# Substitutions in a minibinder against a Selenomonas universal stress family protein

The target was a universal stress family protein from Selenomonas.

Target sequence: MMDFKDSEIRRILVPYDGSEQAQQAVRQAAHIARLQGATLMLLSVVDLNAEVAAFERVSMDGYDPAALKEGAYKELAKILREVPADIRTNSVVELGSPAEVIVETADDEGYDLVVMGSRGLGRLTGFLMGSVSQYVLQHVHCPVMVVR

Starting binder sequence: GVTKEEKKEIEAQLDKYKDNPVIQNPDIREEFLKILITMYEKLRREGKLTPEVFGEKAEKFLKFAIKKAEERAQ

All structures and effects on binding described here were computed, not measured.

## Phe61 to Leu, Phe64 to Tyr and Arg72 to Lys

The first variant changed three residues on binder helix 3. Phe61 had packed against target Phe55 and Pro65, Phe64 against those residues plus Met60 and Tyr63, and Arg72 had formed salt bridges with target Asp64 and Glu70.

It underperformed the starting design in silico and could not be placed confidently on the target. Altering both phenylalanines may have disturbed their shared hydrophobic patch. The starting design remained the parent sequence, the best so far and the basis for further substitutions.

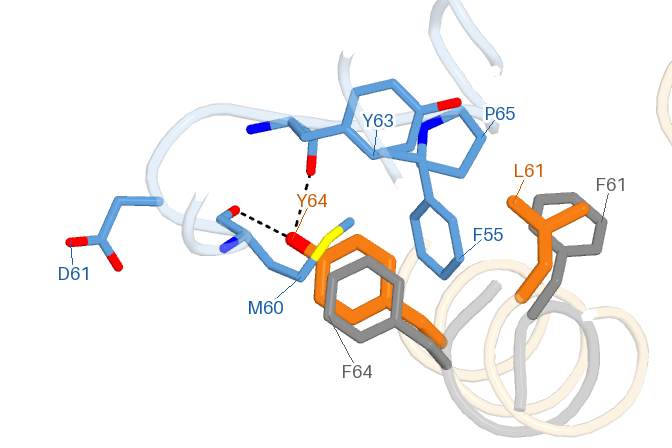
Binder Phe61 to Leu and Phe64 to Tyr near target Phe55, Met60, Tyr63 and Pro65, with old side chains gray, new ones orange and target residues blue. Throughout, dashed lines are the polar contacts of just the one model drawn; the description keeps to bonds found in a majority of the models.

## Ile35 to Val, Lys42 to His and Lys68 to Tyr

On binder helix 2, Ile35 had rested against target Leu68, and Lys42 had paired with target Glu56. Lys68, on helix 3, had only grazed target Tyr63 and Asp64.

The parent sequence outperformed this variant in silico and was kept. No reliable pose emerged. Valine has less reach than isoleucine and histidine is mostly uncharged, so packing and charge pairing could both have suffered.

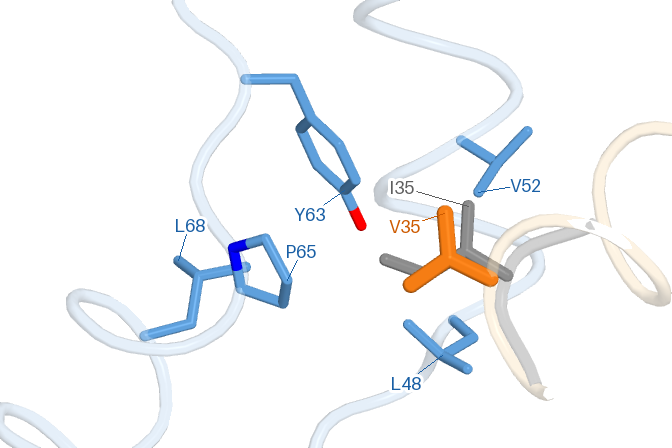
Binder Ile35 to Val among target Leu48, Val52, Tyr63, Pro65 and Leu68.

## Lys60 to Leu and Phe64 to Asp

Both binder residues lay on helix 3 and had touched target Met60, with Phe64 also covering target Phe55, Tyr63 and Pro65.

In silico, the pair underperformed and was dropped. Its placement was uncertain, but a carboxylate would plausibly be costly to bury against this largely nonpolar surface.

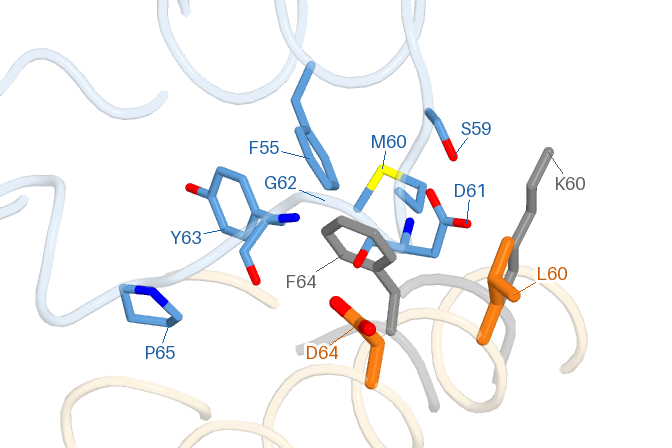
Binder Lys60 to Leu and Phe64 to Asp beside target Phe55, Met60, Tyr63 and Pro65.

## Lys34 to Glu and Lys42 to Arg

Binder Lys34, on helix 2, had brushed target Leu48, Glu94 and Leu95. Two turns along, Lys42 had made a salt bridge with target Glu56.

This variant also underperformed in silico, leaving the parent sequence in place. The prediction settled on no dependable pose. Arginine preserved the charge at 42, whereas glutamate at 34 may have been repelled by target Glu94.

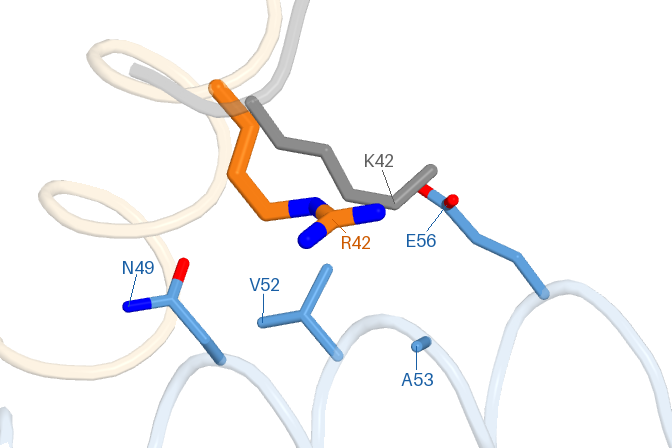
Binder Lys42 to Arg near target Asn49, Val52, Ala53 and Glu56.

## Thr38 to Gln and Phe61 to Met

Thr38, on binder helix 2, had sat against Leu48, Asn49 and Val52 of a target helix. Phe61, on helix 3, had lain against target Phe55 and Pro65.

The variant underperformed in silico by a wide margin and was discarded. It lacked a credible pose, perhaps because two flexible side chains filled these sites less snugly than a compact threonine and a rigid ring.

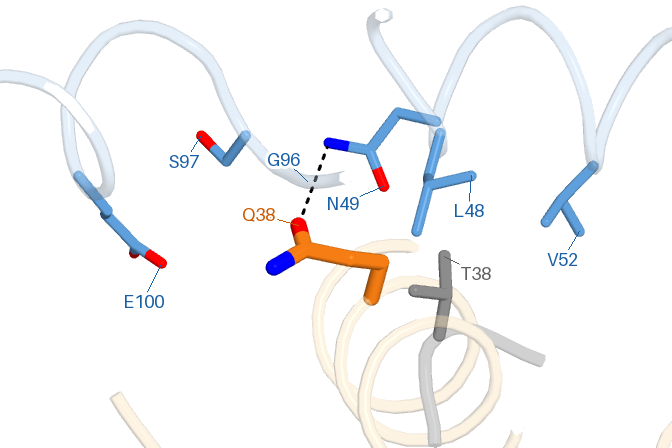
Binder Thr38 to Gln beside target Leu48, Asn49, Val52 and Ser97.

## Lys34 to Leu and Phe64 to Ile

Binder Lys34 had made only glancing contact with target Leu48, Glu94 and Leu95, while binder Phe64 had spanned target Phe55, Met60, Tyr63 and Pro65.

Together the substitutions outperformed the starting design in silico, giving a new parent sequence. Leu34 packed on Leu95 in a target strand, and Ile64 kept Phe55 and Met60 but gave up Tyr63 and Pro65. Firmer nonpolar contact at the strand may have helped, although neither change was tested alone.

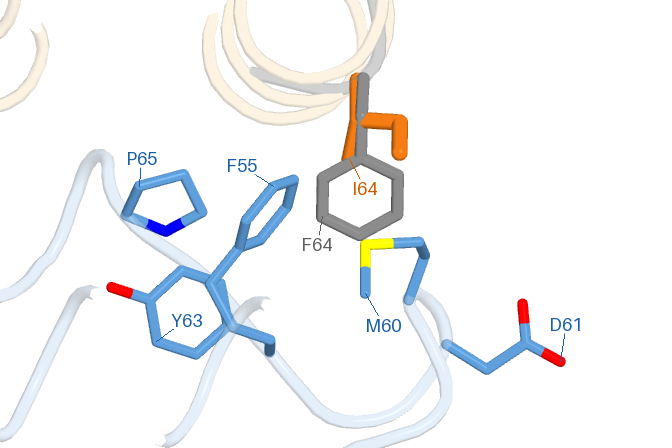
Binder Phe64 to Ile near target Phe55, Met60, Tyr63 and Pro65.

## Arg45 to Met and Lys57 to Tyr

Arg45, on binder helix 2, had hydrogen-bonded to target Asn49. Lys57, on helix 3, had formed a salt bridge with target Glu56.

A large underperformance in silico followed, and neither substitution was kept. The binding mode was unresolved. Methionine cannot donate arginine's hydrogen bond and tyrosine has no positive charge, so the variant probably lost polar anchors on the target helix.

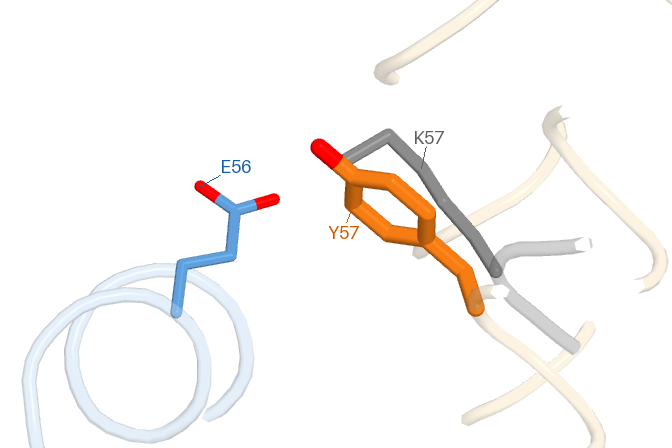
Binder Lys57 to Tyr opposite target Glu56.

## Glu31 to Ile, Lys42 to Phe and Arg72 to Lys

On binder helix 2, Glu31 had paired with target Lys69 and touched Leu95, while Lys42 had paired with target Glu56. Binder Arg72 had bridged to target Asp64 and Glu70.

This variant outperformed the parent sequence in silico and replaced it. Ile31 packed on target Leu95, Phe42 on Val52, and Lys72 retained the arginine's salt bridges. Binder Ile28 and Phe32 gained contact with target Ala66, and binder Lys60 with target Phe55, though binder Lys68 lost a hydrogen bond to the backbone of target Asp61. Nonpolar packing along helix 2 seemed to be worth more than the charge pairs surrendered.

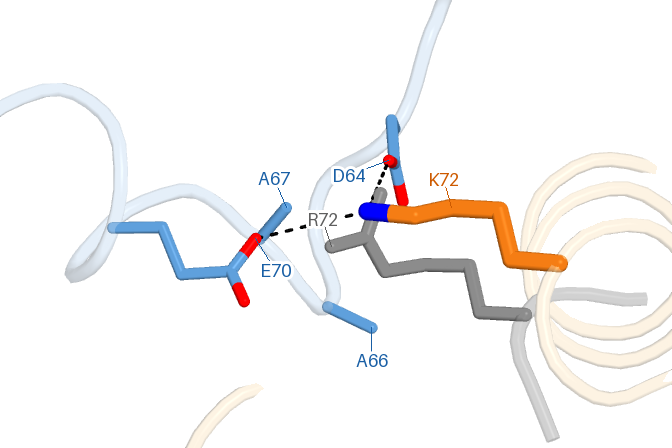
Binder Arg72 to Lys near target Asp64, Ala66, Ala67 and Glu70.

## Leu34 to His and Ile64 to Leu

In the parent sequence, binder Leu34 had packed on target Leu95, and binder Ile64 on target Phe55 and Met60.

The variant underperformed heavily in silico and was set aside. Both new side chains touched the same target residues as before, so the contacts did not explain the drop.

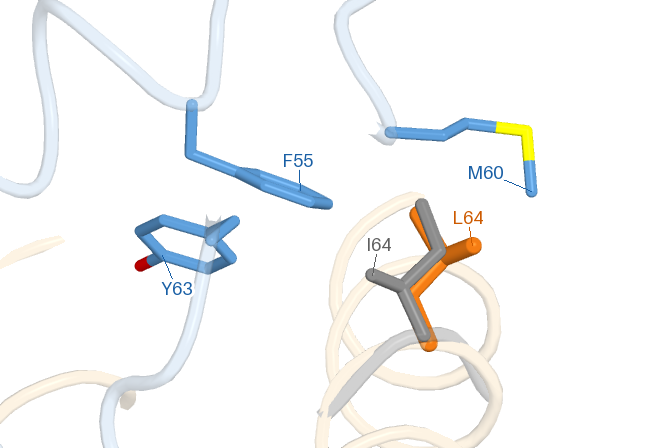
Binder Ile64 to Leu beside target Phe55, Met60 and Tyr63.

## Phe32 to Met and Arg45 to Met

Both positions lay on binder helix 2. Phe32 had covered Pro65 and Ala66 in a target loop, and Arg45 had hydrogen-bonded to target Asn49.

The parent sequence far outperformed the double methionine variant in silico and stayed. With no trustworthy pose to inspect, likely causes were the loss of a flat ring against the proline and, again, of the bond to Asn49.

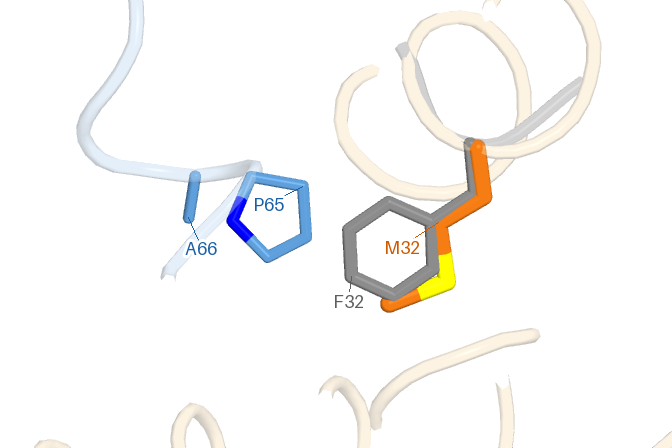
Binder Phe32 to Met next to target Pro65 and Ala66.

## Leu34 to Lys and Thr38 to Tyr

These binder residues sat one turn apart on helix 2. Leu34 had touched target Leu95, and Thr38 had touched target Leu48, Asn49 and Val52.

In silico the variant outperformed the parent sequence, and both substitutions were carried forward. The restored Lys34 packed on Leu95 and now formed a salt bridge with target Glu94. Tyr38 kept Leu48 and Asn49, reached target Gly96, and hydrogen-bonded to target Ser97, including its backbone. Binder Phe42 spread onto target Ala53 and Glu56, while binder Ile64 left Met60. Tyrosine probably suited the site because its ring could pack while carrying a hydroxyl out to the loop.

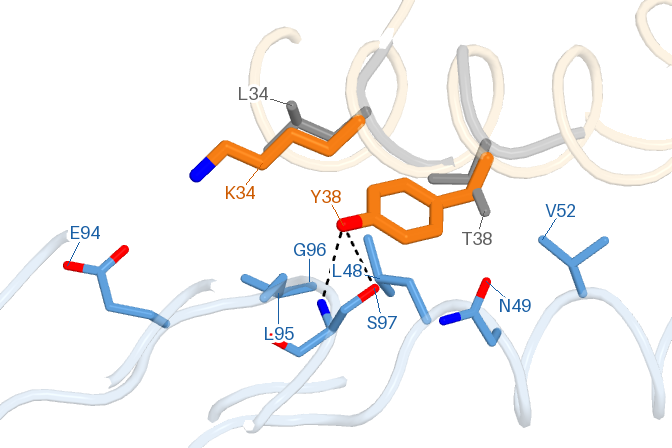
Binder Leu34 to Lys and Thr38 to Tyr near target Leu48, Asn49, Glu94, Leu95, Gly96 and Ser97.

## Phe32 to Gly, Lys57 to Gln and Ile64 to Asp

Binder Phe32 had lain over target Pro65 and Ala66. On helix 3, Lys57 had both packed and paired with target Glu56, and Ile64 had touched target Phe55.

This combination underperformed severely in silico and was not retained. No convincing complex was predicted. Any of the changes could have contributed, since glycine removed a ring and tends to weaken helices, glutamine removed a charge, and aspartate put one beside a hydrophobic residue.

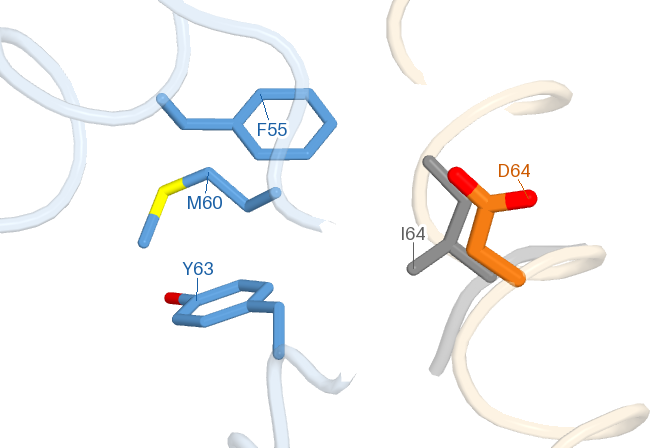
Binder Ile64 to Asp near target Phe55, Met60 and Tyr63, with the variant superimposed on the parent sequence's pose.

## Ile28 to Lys and Phe42 to Lys

On binder helix 2, Ile28 had contacted target Ala66, and Phe42 had covered target Val52, Ala53 and Glu56.

The two lysines greatly underperformed in silico, so the parent sequence stood. Lys28 still touched Ala66, and Lys42 recovered the salt bridge with Glu56. Binder Ile31 gained target Lys69, but binder Tyr38 traded target Gly96 and Ser97 for packing on Val52 and a hydrogen bond to Asn49. The ring at 42 may therefore have helped both by covering the target helix and by holding Tyr38 in position.

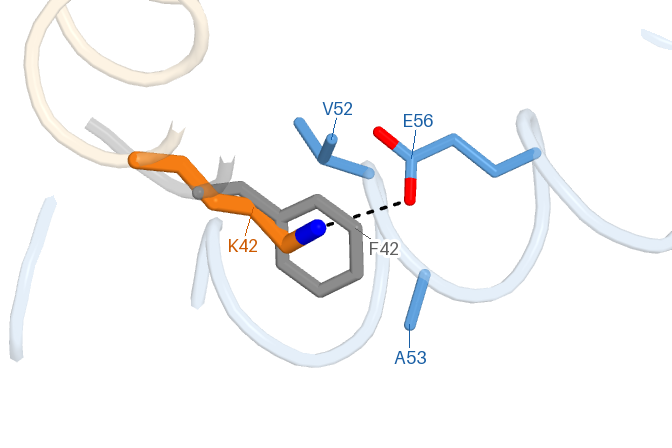
Binder Phe42 to Lys opposite target Val52, Ala53 and Glu56.

## Tyr38 to Thr and Lys57 to Ala

Binder Tyr38 had packed on target Leu48, Asn49 and Gly96 and hydrogen-bonded to Ser97. Binder Lys57 had formed its salt bridge with target Glu56.

The variant was dropped after underperforming substantially in silico. Thr38 returned to Leu48, Asn49 and Val52, and Ala57 made no lasting contact. Both side chains appeared too short to reach the earlier polar partners.

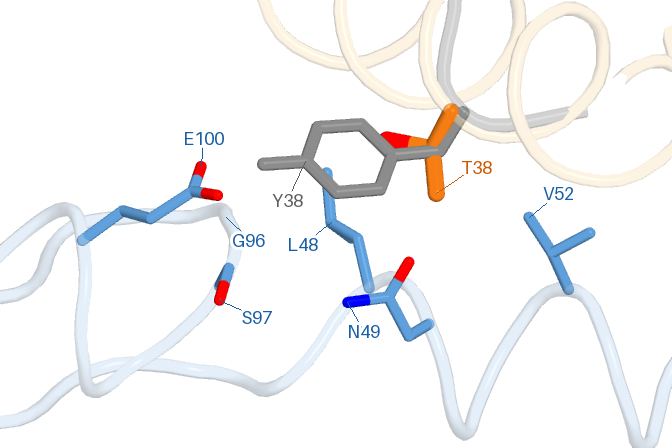
Binder Tyr38 to Thr near target Leu48, Asn49, Val52, Gly96 and Ser97.

## Tyr38 to Gln and Lys68 to Val

Binder Tyr38 had stretched from target Leu48 and Asn49 to Gly96 and Ser97. Lys68, on binder helix 3, had lain along target loop residues Gly62, Tyr63 and Asp64.

The parent sequence outperformed this variant by far in silico and was retained. Gln38 touched only Leu48, Val68 kept the lysine's partners, and binder Lys72 lost its salt bridge with target Glu70. Glutamine's failure to reproduce the tyrosine's packing and hydrogen bonds was a plausible cause, though not an isolated one.

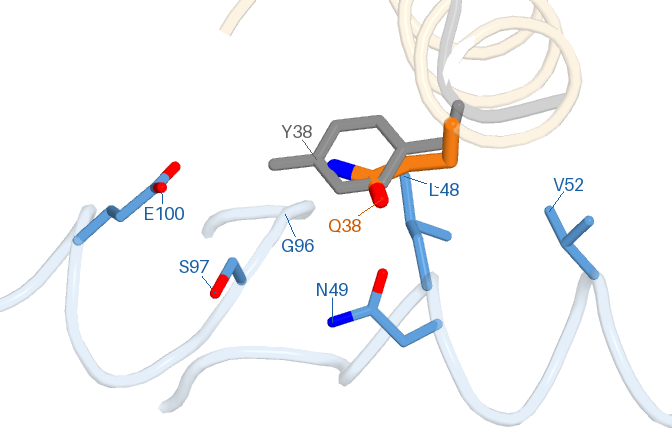
Binder Tyr38 to Gln beside target Leu48, Asn49, Gly96 and Ser97.

## Lys34 to Gln and Arg45 to Leu

Binder Lys34 had paired with target Glu94 and packed on Leu95, while binder Arg45 had hydrogen-bonded to target Asn49.

In silico this variant underperformed sharply, and it went no further. Its pose was indeterminate. Leucine had done well at 34 without any salt bridge, which cast suspicion on the loss of Arg45, although glutamine may also have fitted poorly.

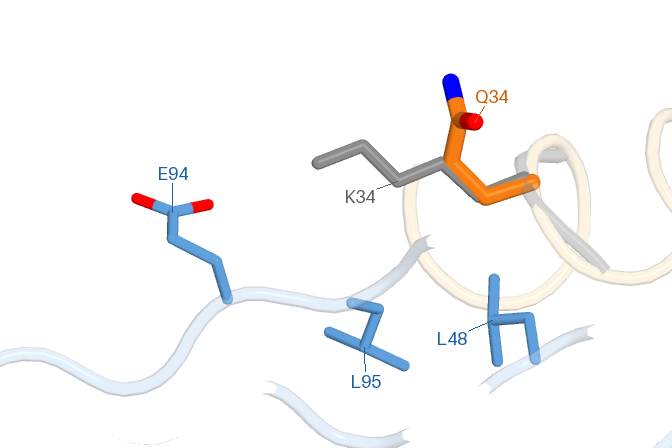
Binder Lys34 to Gln near target Leu48, Glu94 and Leu95, with the variant overlaid on the parent sequence's pose.

## Met39 to Leu and Ile64 to His

Met39, on binder helix 2, had packed on target Val52 and Phe55. Ile64, on helix 3, had also touched Phe55.

The variant outperformed in silico and became the parent sequence. Leu39 packed on target Val52 and Glu56. His64 lay against target Met60 and Tyr63 and hydrogen-bonded to the backbone of each. Binder Ile35 picked up target Phe55, and binder Phe61 exchanged Tyr63 for Met60. Histidine likely suited this loop by combining a flat packing surface with nitrogens able to bond to exposed backbone, though Leu39 may have shared the credit.

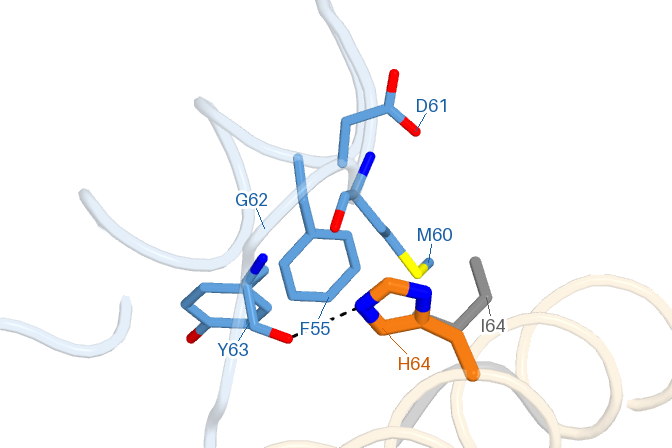
Binder Ile64 to His beside target Phe55, Met60, Asp61, Gly62 and Tyr63.

## Ile31 to Thr and His64 to Phe

Binder Ile31 had packed on target Lys69 and Leu95. Binder His64 had rested on target Met60 and Tyr63 and bonded to their backbone.

The result was a large underperformance in silico, and the parent sequence was unchanged. Thr31 kept only Leu95, and Phe64 kept the packing without the hydrogen bonds. Binder Ile35 moved from target Phe55 to Leu68, and binder Phe61 lost Met60. This suggested that histidine's nitrogens mattered, although the smaller, more polar residue at 31 could also have been responsible.

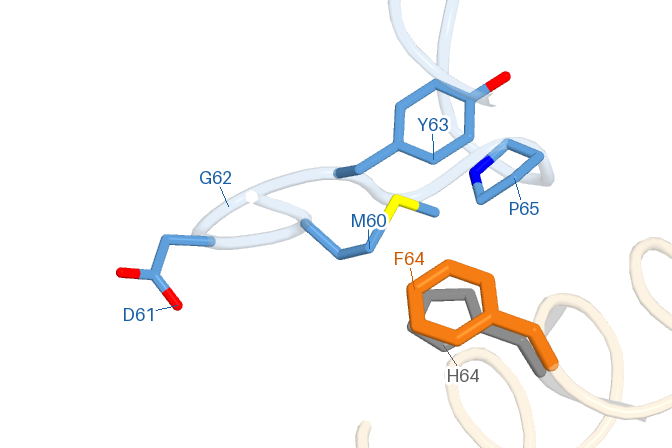
Binder His64 to Phe near target Met60, Gly62, Tyr63 and Pro65.

## Leu39 to Trp, Lys68 to Phe and Lys72 to Tyr

Binder Leu39 had touched target Val52 and Glu56. On helix 3, Lys68 had packed on target Gly62 and Asp64, and Lys72 had formed salt bridges with target Asp64 and Glu70.

This aromatic variant underperformed badly in silico and was not adopted. Trp39 added target Phe55 and a hydrogen bond to Glu56, Phe68 added target Tyr63, and binder Ile35 gained target Leu68. However, Tyr72 had no stable partner, and binder Lys57 stopped packing on Glu56. The added contacts apparently could not make up for removing positive charge beside an acidic stretch of the target.

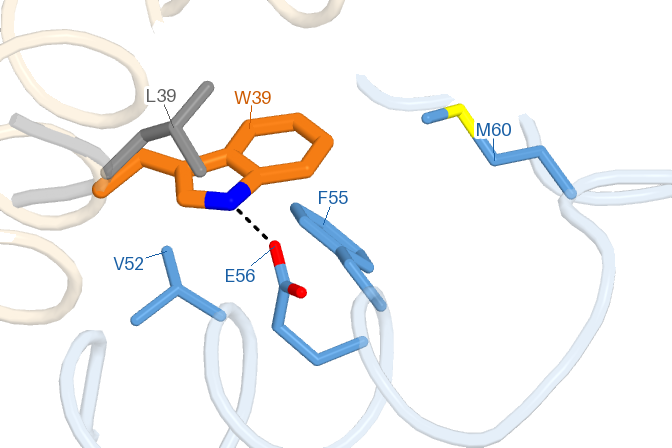
Binder Leu39 to Trp near target Val52, Phe55, Glu56 and Met60.

## The best design and what the target favored

The best design was the variant that introduced Met39 to Leu and Ile64 to His. It far outperformed the starting design in silico, and its interface was predicted with confidence. Its net substitutions were Glu31 to Ile, Thr38 to Tyr, Met39 to Leu, Lys42 to Phe, Phe64 to His and Arg72 to Lys.

Final binder sequence: GVTKEEKKEIEAQLDKYKDNPVIQNPDIREIFLKILIYLYEFLRREGKLTPEVFGEKAEKFLKHAIKKAEEKAQ

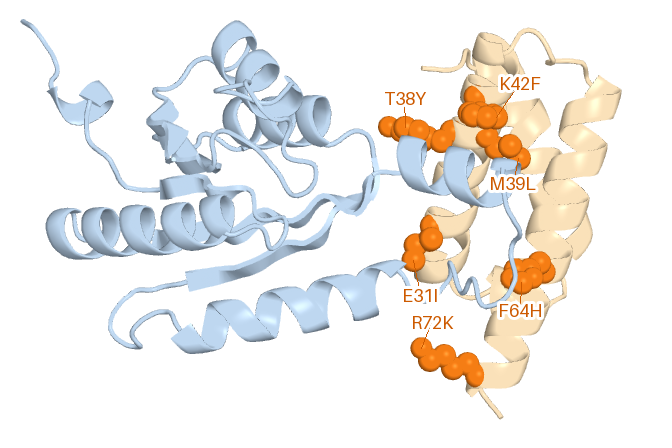
The whole final complex, with the target pale blue, the binder pale orange and side chains that differ from the start as orange spheres.

Because every variant combined substitutions, the preferences at single positions were inferences. The predictions favored a largely nonpolar face on binder helix 2, with Ile28 and Phe32 over target Ala66, Ile31 against Lys69 and Leu95, Ile35 against Leu48 and Phe55, and Leu39 and Phe42 over Val52 and Glu56. On helix 3, they favored keeping Phe61 against target Phe55, Met60 and Pro65, with Ala65 beside that proline.

Where the target offered hydrogen-bonding groups next to a packing surface, the predictions favored polar rings: binder Tyr38 reaching target Ser97, and binder His64 meeting the backbone of target Met60 and Tyr63. Around these, they favored long, positive side chains, with binder Arg45 at target Asn49, Lys57 at Glu56, Lys68 along Gly62 and Asp64, and Lys72 at Asp64 and Glu70. Binder position 34 did well as either leucine or lysine.

The predictions disfavored variants that placed an acid at binder position 34 or 64, replaced Phe32, Tyr38, Phe42 or Phe61, or removed the positive charge at 45, 57, 68 or 72. Extra bulk and added contacts did not by themselves improve predicted binding, which was best when nonpolar packing and these polar anchors were present together.